Biochemist: The target is a transketolase C-terminal domain-containing protein, and the binder is a 66-residue minibinder.

Target: MLDLSKADVVKEGEHVTAVAWGTQVHRVLRAAELVAAEGVSVEVIDLQTIAPWDVDTVAASVRKTGRLLVSHEAQQTMGFAAEVAAAIQEKCFFSLEAPIKRVTGYDTPFPLAYEPFYLPNEWKLADAMRELKAH

Starting design: GDLNDAEYEAYKLMAQSMFYAYSRAGRIDEYEAYLKEEAKSSDSRIREVAEGMLGNVYRYKAKAAQ

The predicted pose of the binder on its target:
Amino acid sequence: MLDLSKADVVKEGEHVTAVAWGTQVHRVLRAAELVAAEGVSVEVIDLQTIAPWDVDTVAASVRKTGRLLVSHEAQQTMGFAAEVAAAIQEKCFFSLEAPIKRVTGYDTPFPLAYEPFYLPNEWKLADAMRELKAH
Amino acid sequence: GDLNDAEYEAYKLMAQSMFYAYSRAGRIDEYEAYLKEEAKSSDSRIREVAEGMLGNVYRYKAKAAQ
Repeated sequence: MLDLSKADVVKEGEHVTAVAWGTQVHRVLRAAELVAAEGVSVEVIDLQTIAPWDVDTVAASVRKTGRLLVSHEAQQTMGFAAEVAAAIQEKCFFSLEAPIKRVTGYDTPFPLAYEPFYLPNEWKLADAMRELKAH
Repeated sequence: GDLNDAEYEAYKLMAQSMFYAYSRAGRIDEYEAYLKEEAKSSDSRIREVAEGMLGNVYRYKAKAAQ
């Protein structure tokens, strides 16, 4: 049984840590699959709970990968995403190899080249993963 | 150390910015050399930051070698 305040590493990876909660976890996993075909290995963490949230699991992952992507839905969770980024910036200061990237989950127009396999949000997440890896 | 708290935070941010700039530019060895000189500082906070950032540089380089 998972502790309700513990995060779950739902996909192991070496290059980029991607953190999400709620419905965003599915989109992050699909983006991670897309970039895996390109050689980008993403560790996907489902926070499961946000009050309190599992700082230690996320920090341990970022100490390994050096690169953090925070995926969040719309402005309803903007403050929490900022809290995650601030905590990891402080806790993992000497481990970060690239600036932390935050990606909102709301719809945007997407390039025709990605139809019909991926939604615009997933494409936007994949681009962020590529950028963090390439840093 | 000799830096006050505000100067310490500014120094840490500057060091991190330099890390990102040098790593992005493929010039991490130059940043490493800079940090080695900073690690000789008489200021304990400068030494702390320089040594911490050297650790980051070494991990970064180790990943690039894989």

How does the binder sit?

Structural biologist: All structures and binding effects here are computed, not measured. Binder helices 1 and 3 lie against the target loop from Phe93 to Pro99. On helix 1, Lys12 and Gln16 meet target Phe93, and Gln16 hydrogen-bonds to Gln89. Binder Phe19 and Tyr20 rest on Glu97, while Tyr20 and Arg24 reach His135. From helix 3, Met53, Asn56 and Arg59 gather around target Phe94, and Tyr60 and Lys63 meet Glu97. Each mutant is compared with the template, the best design so far.

Biochemist: If R24Y were the only difference from the starting template, would binding remain the same?

Structural biologist: No, it is predicted to decrease. Arg24, on helix 1, lies against target His135. The tyrosine mutant has no reliable pose, so I can only suggest that a flexible, positive side chain suits this spot better than a rigid ring.

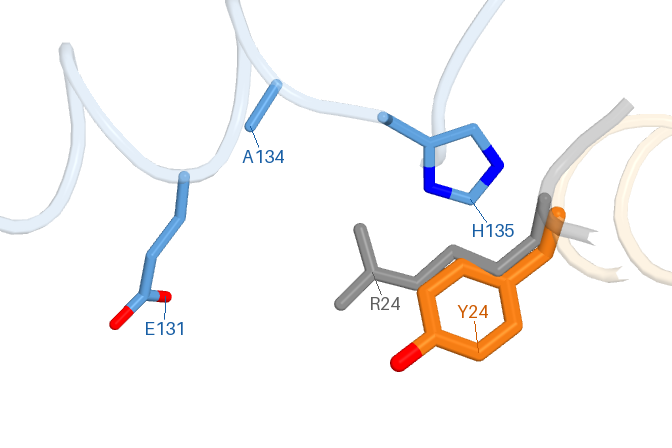
R24Y near target Glu131, Ala134 and His135, with the old side chain gray, the new one orange and target residues blue. Dashes in these pictures mark polar contacts in a single prediction; some don't hold up in repeat predictions, and the text doesn't count them.

Biochemist: Does Y60F do anything to binding at all?

Structural biologist: Yes, it weakens predicted binding. Tyr60, on helix 3, packs against target Glu97. Phenylalanine lacks only the hydroxyl, so that group probably matters in these polar surroundings, though the mutant's placement is too uncertain to show how.

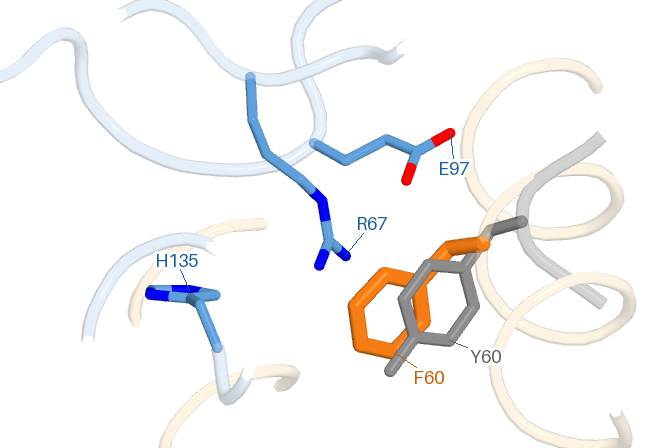
Y60F with target Arg67, Glu97 and His135.

Biochemist: What's the binding outcome of Y20I?

Structural biologist: A large predicted reduction. Binder Tyr20 spans target Glu97, Ala98 and Pro99, and its backbone hydrogen-bonds to His135. The mutant cannot be placed with confidence. A shorter, branched side chain presumably cannot cover what the flat ring does.

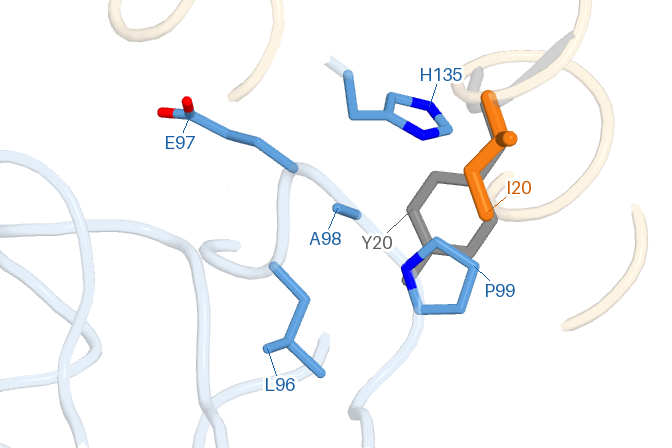
Y20I laid onto the earlier design's pose, with target Leu96 to Pro99 and His135.

Biochemist: Is Y20V together with R59V deleterious to binding?

Structural biologist: Yes, severely so in the prediction, and again no trustworthy pose emerges. The pair removes the Tyr20 ring and the Arg59 side chain, which hydrogen-bonds to the backbone of target Phe94. The loss fits the isoleucine result, but I can't divide it between the mutations.

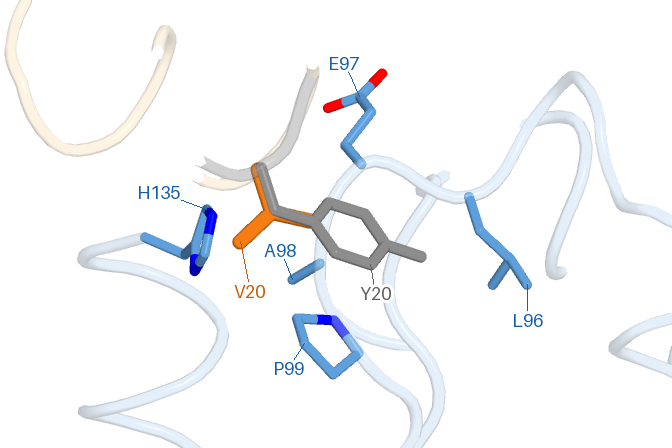
Y20V laid onto the earlier design's pose, with target Leu96 to Pro99 and His135.

Biochemist: With K63R as the only change, would binding stay the same?

Structural biologist: No, it is expected to increase, and this becomes the template. Lys63, on helix 3, forms a salt bridge with target Glu97 and hydrogen-bonds to the Lys64 and Thr65 backbones. Arginine keeps the bridge and the Lys64 bond, and packs against Thr65. Its broad, charged tip may fit well enough to offset the nearby positive charge of target Arg67.

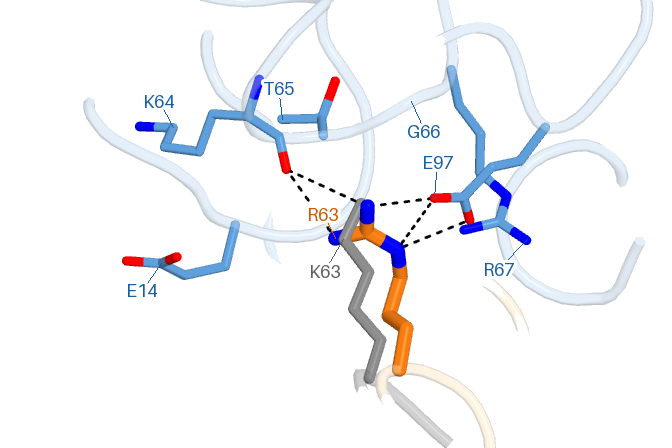
K63R with target Glu14, Lys64 to Arg67, and Glu97.

Biochemist: Does N56L do anything to binding?

Structural biologist: Yes, it greatly strengthens predicted binding and is carried forward. Binder Asn56 hydrogen-bonds to the backbones of target Phe94 and Leu96, and touches Phe94 and Ser95. Leucine gives up those bonds but packs along the whole stretch from Phe94 to Glu97. Elsewhere, the bonds from binder Gln16 to Phe93 and Tyr20 to His135 also go. I infer that burying nonpolar surface is worth more here, since polar groups must shed water before they can pair.

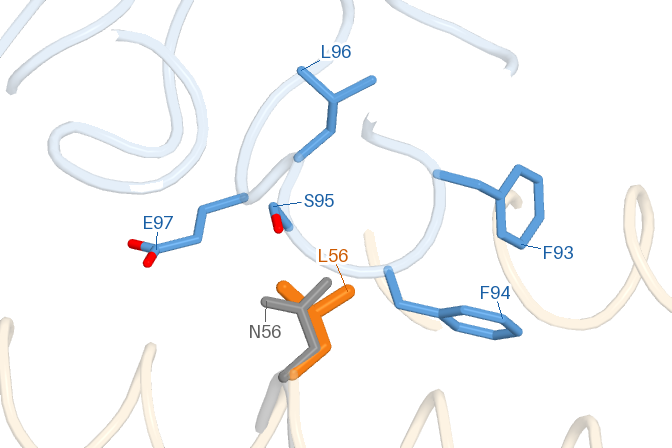
N56L with target Phe93 to Glu97.

Biochemist: What's the outcome of M53F?

Structural biologist: No meaningful shift in predicted binding, so methionine stays. Met53, on helix 3, rests on target Phe94, and phenylalanine reaches Phe93 as well, while binder Arg63 loses a bond to the Thr65 backbone. Either hydrophobic side chain seems adequate for this aromatic patch.

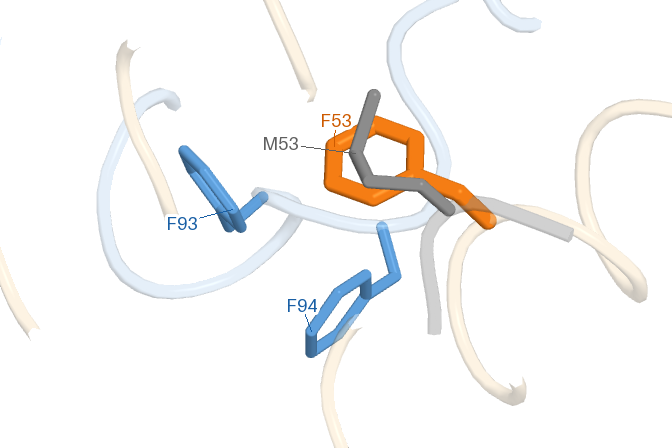
M53F with target Phe93 and Phe94.

Biochemist: Is the combination of M14R and S17Q deleterious?

Structural biologist: No, it is predicted to be advantageous, and both join the template. Neither helix 1 position touches the target consistently, before or after. The contacts don't explain the gain, and neither mutation can be credited alone.

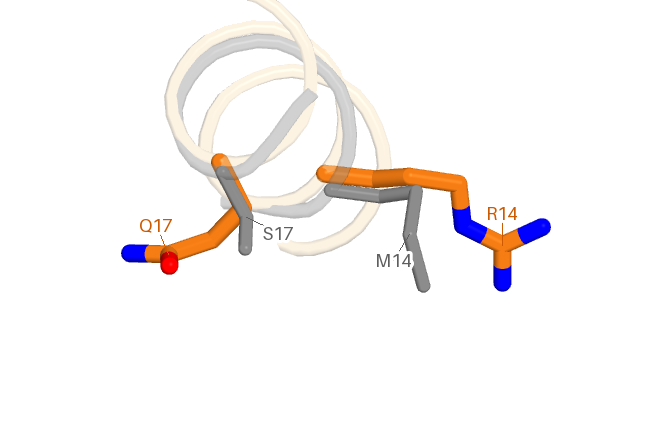
M14R and S17Q, with no target residue close enough to draw.

Biochemist: If D2N were the only difference, would binding remain the same?

Structural biologist: Yes, it is expected to, and the template is unchanged. Binder Asp2 sits in a loop at the start of the chain, and neither it nor the uncharged asparagine makes lasting contact with the target.

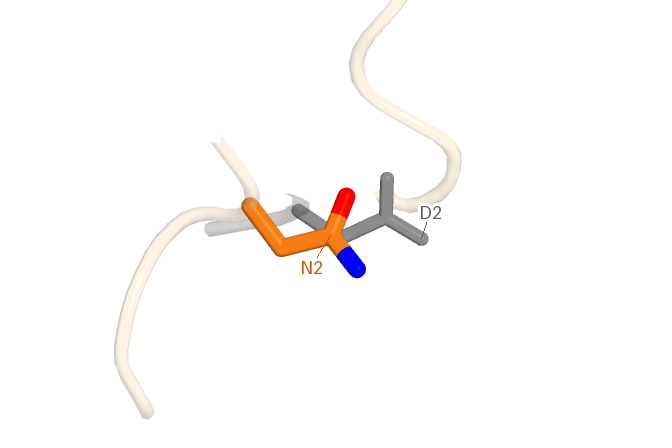
D2N, with no target residue within drawing range.

Biochemist: Does L56H affect binding at all?

Structural biologist: Yes, it sharply weakens modelled binding. Histidine restores the backbone hydrogen bonds to target Phe94 and Leu96, but loses leucine's packing on Leu96. Binder Gln16 and Met53 gain contacts with Phe93, while bonds present in the template disappear: Tyr20 to target Ala98, and Ser23 and Tyr60 to His135. As with asparagine, a polar side chain seems a poorer fit than leucine, even when it finds partners.

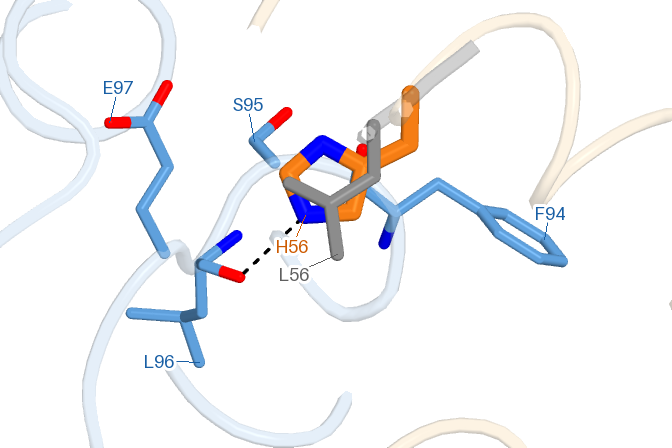
L56H with target Phe94 to Glu97.

Biochemist: What's the binding outcome of A15Q with I46V?

Structural biologist: No real predicted shift, so neither is kept. Position 15 on helix 1 and position 46 on helix 3 have no steady contact with the target in either form.

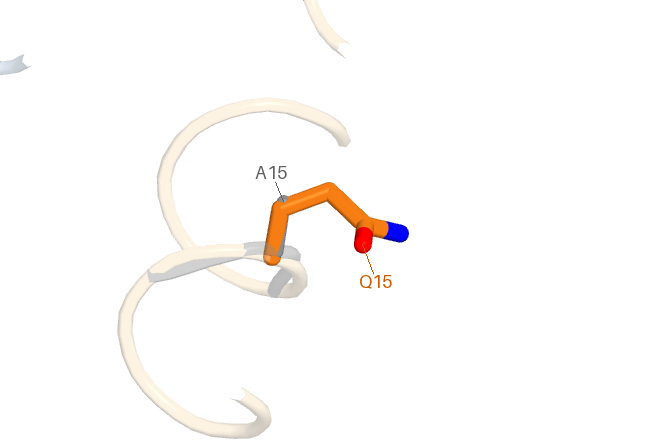
A15Q, with no target residue near enough to draw.

Biochemist: Is A21S deleterious to binding?

Structural biologist: No, it is computed to be neutral, and alanine stays. It adds a hydroxyl on helix 1, but neither residue engages the target.

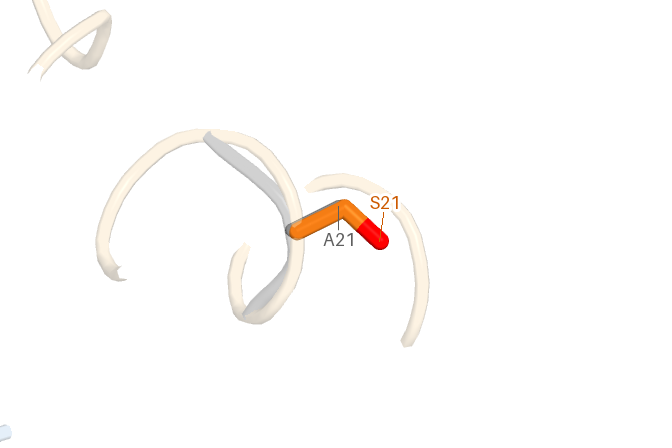
A21S, with no target residue close enough to show.

Biochemist: Would binding remain the same with I46V alone?

Structural biologist: Yes, according to the prediction. Trimming a methyl group from this helix 3 residue neither makes nor breaks a target contact, and the template keeps isoleucine.

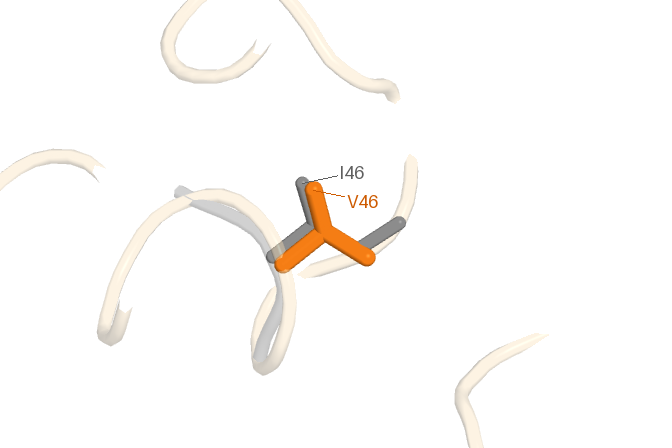
I46V, with no target residue within drawing range.

Biochemist: Does S23D do anything to binding?

Structural biologist: Yes, it is predicted to weaken it greatly. Ser23, on helix 1, hydrogen-bonds to target His135. Aspartate only grazes that histidine, and binder Arg24 loses its hold there too. A larger, charged group apparently cannot stand in for the small hydroxyl.

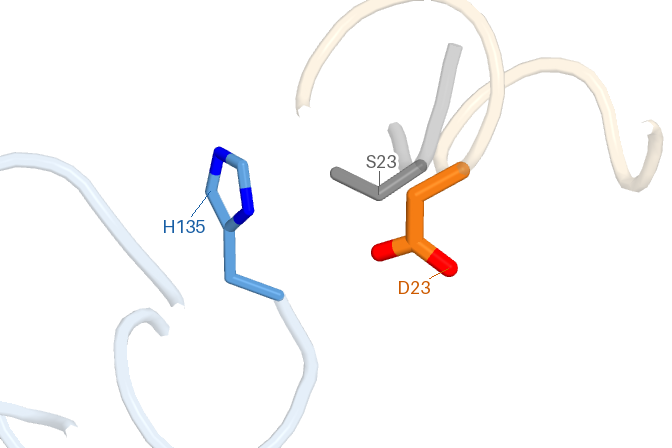
S23D with target His135.

Biochemist: And the binding outcome of S23F?

Structural biologist: A steep predicted reduction. Phenylalanine lies against target His135 but cannot make serine's hydrogen bond, and binder Arg24 and Tyr60 both lose that histidine. Binder Arg59 gains a bond to the Ser95 backbone and a salt bridge with Glu97, evidently without compensating. Both replacements suggest that position 23 needs to be small and able to hydrogen-bond.

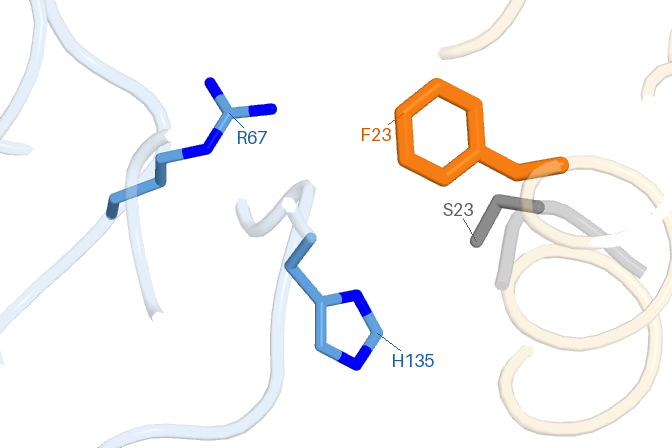
S23F with target Arg67 and His135.

Biochemist: Is A21S combined with G55A deleterious?

Structural biologist: No, the pair is predicted to be neutral and isn't adopted. Alanine generally favors a helix more than glycine does, but position 55 on helix 3, like position 21, stays out of steady contact with the target.

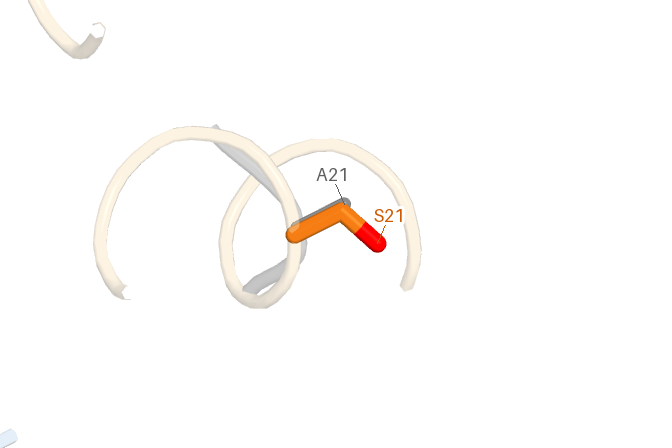
A21S from the paired mutant, with no target residue close enough to draw.

Biochemist: If R59Q were the only difference, would binding remain the same?

Structural biologist: No, it is predicted to fall steeply. In the template, Arg59 on helix 3 only brushes target Phe94, Ser95 and Glu97, whereas glutamine packs against Glu97 and hydrogen-bonds to it. Those contacts don't explain the loss. Positive charge near Glu97 may matter, and the earlier mutant containing R59V also lacks it.

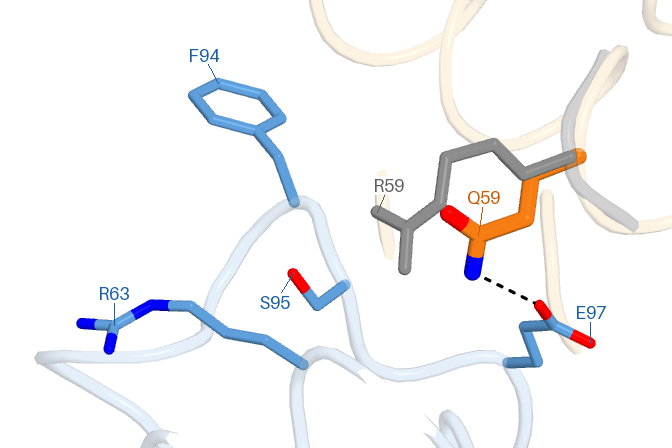
R59Q with the target's Arg63, Phe94, Ser95 and Glu97.

Biochemist: Which design comes out best overall?

Structural biologist: The one carrying K63R, N56L, M14R and S17Q. Its predicted binding is far better than the starting design's, and its interface is modelled with confidence.

Final design: GDLNDAEYEAYKLRAQQMFYAYSRAGRIDEYEAYLKEEAKSSDSRIREVAEGMLGLVYRYKARAAQ

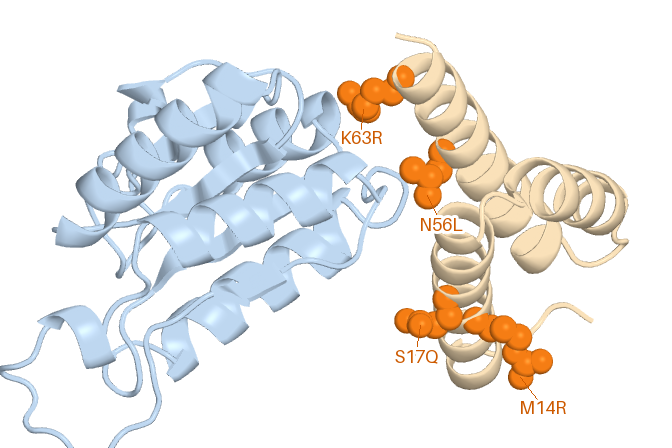
The whole final complex, with the target pale blue, the binder pale orange and side chains that differ from the start as orange spheres.

Biochemist: So what does this target want from a binder?

Structural biologist: The predictions favor nonpolar cover for its Phe93 to Pro99 loop, flanked by polar partners. On the binder, that means leucine at 56, tyrosine at 20, and methionine or phenylalanine at 53. Target Glu97 is best met by Arg63 and Tyr60, with Arg59 close by, and target His135 by a small Ser23, Arg24 and Tyr60 again. Binder Lys12, Gln16 and Phe19 complete the interface, though they are never varied. Arg14 with Gln17 is favored for reasons the contacts don't reveal.

The predictions argue against polar residues at 56, smaller branched ones at 20, bulk or negative charge at 23, tyrosine at 24, and losing the hydroxyl at 60 or the arginine at 59. An added hydrogen bond is not enough to recommend a mutation, especially when the contacts around target His135 are lost in exchange.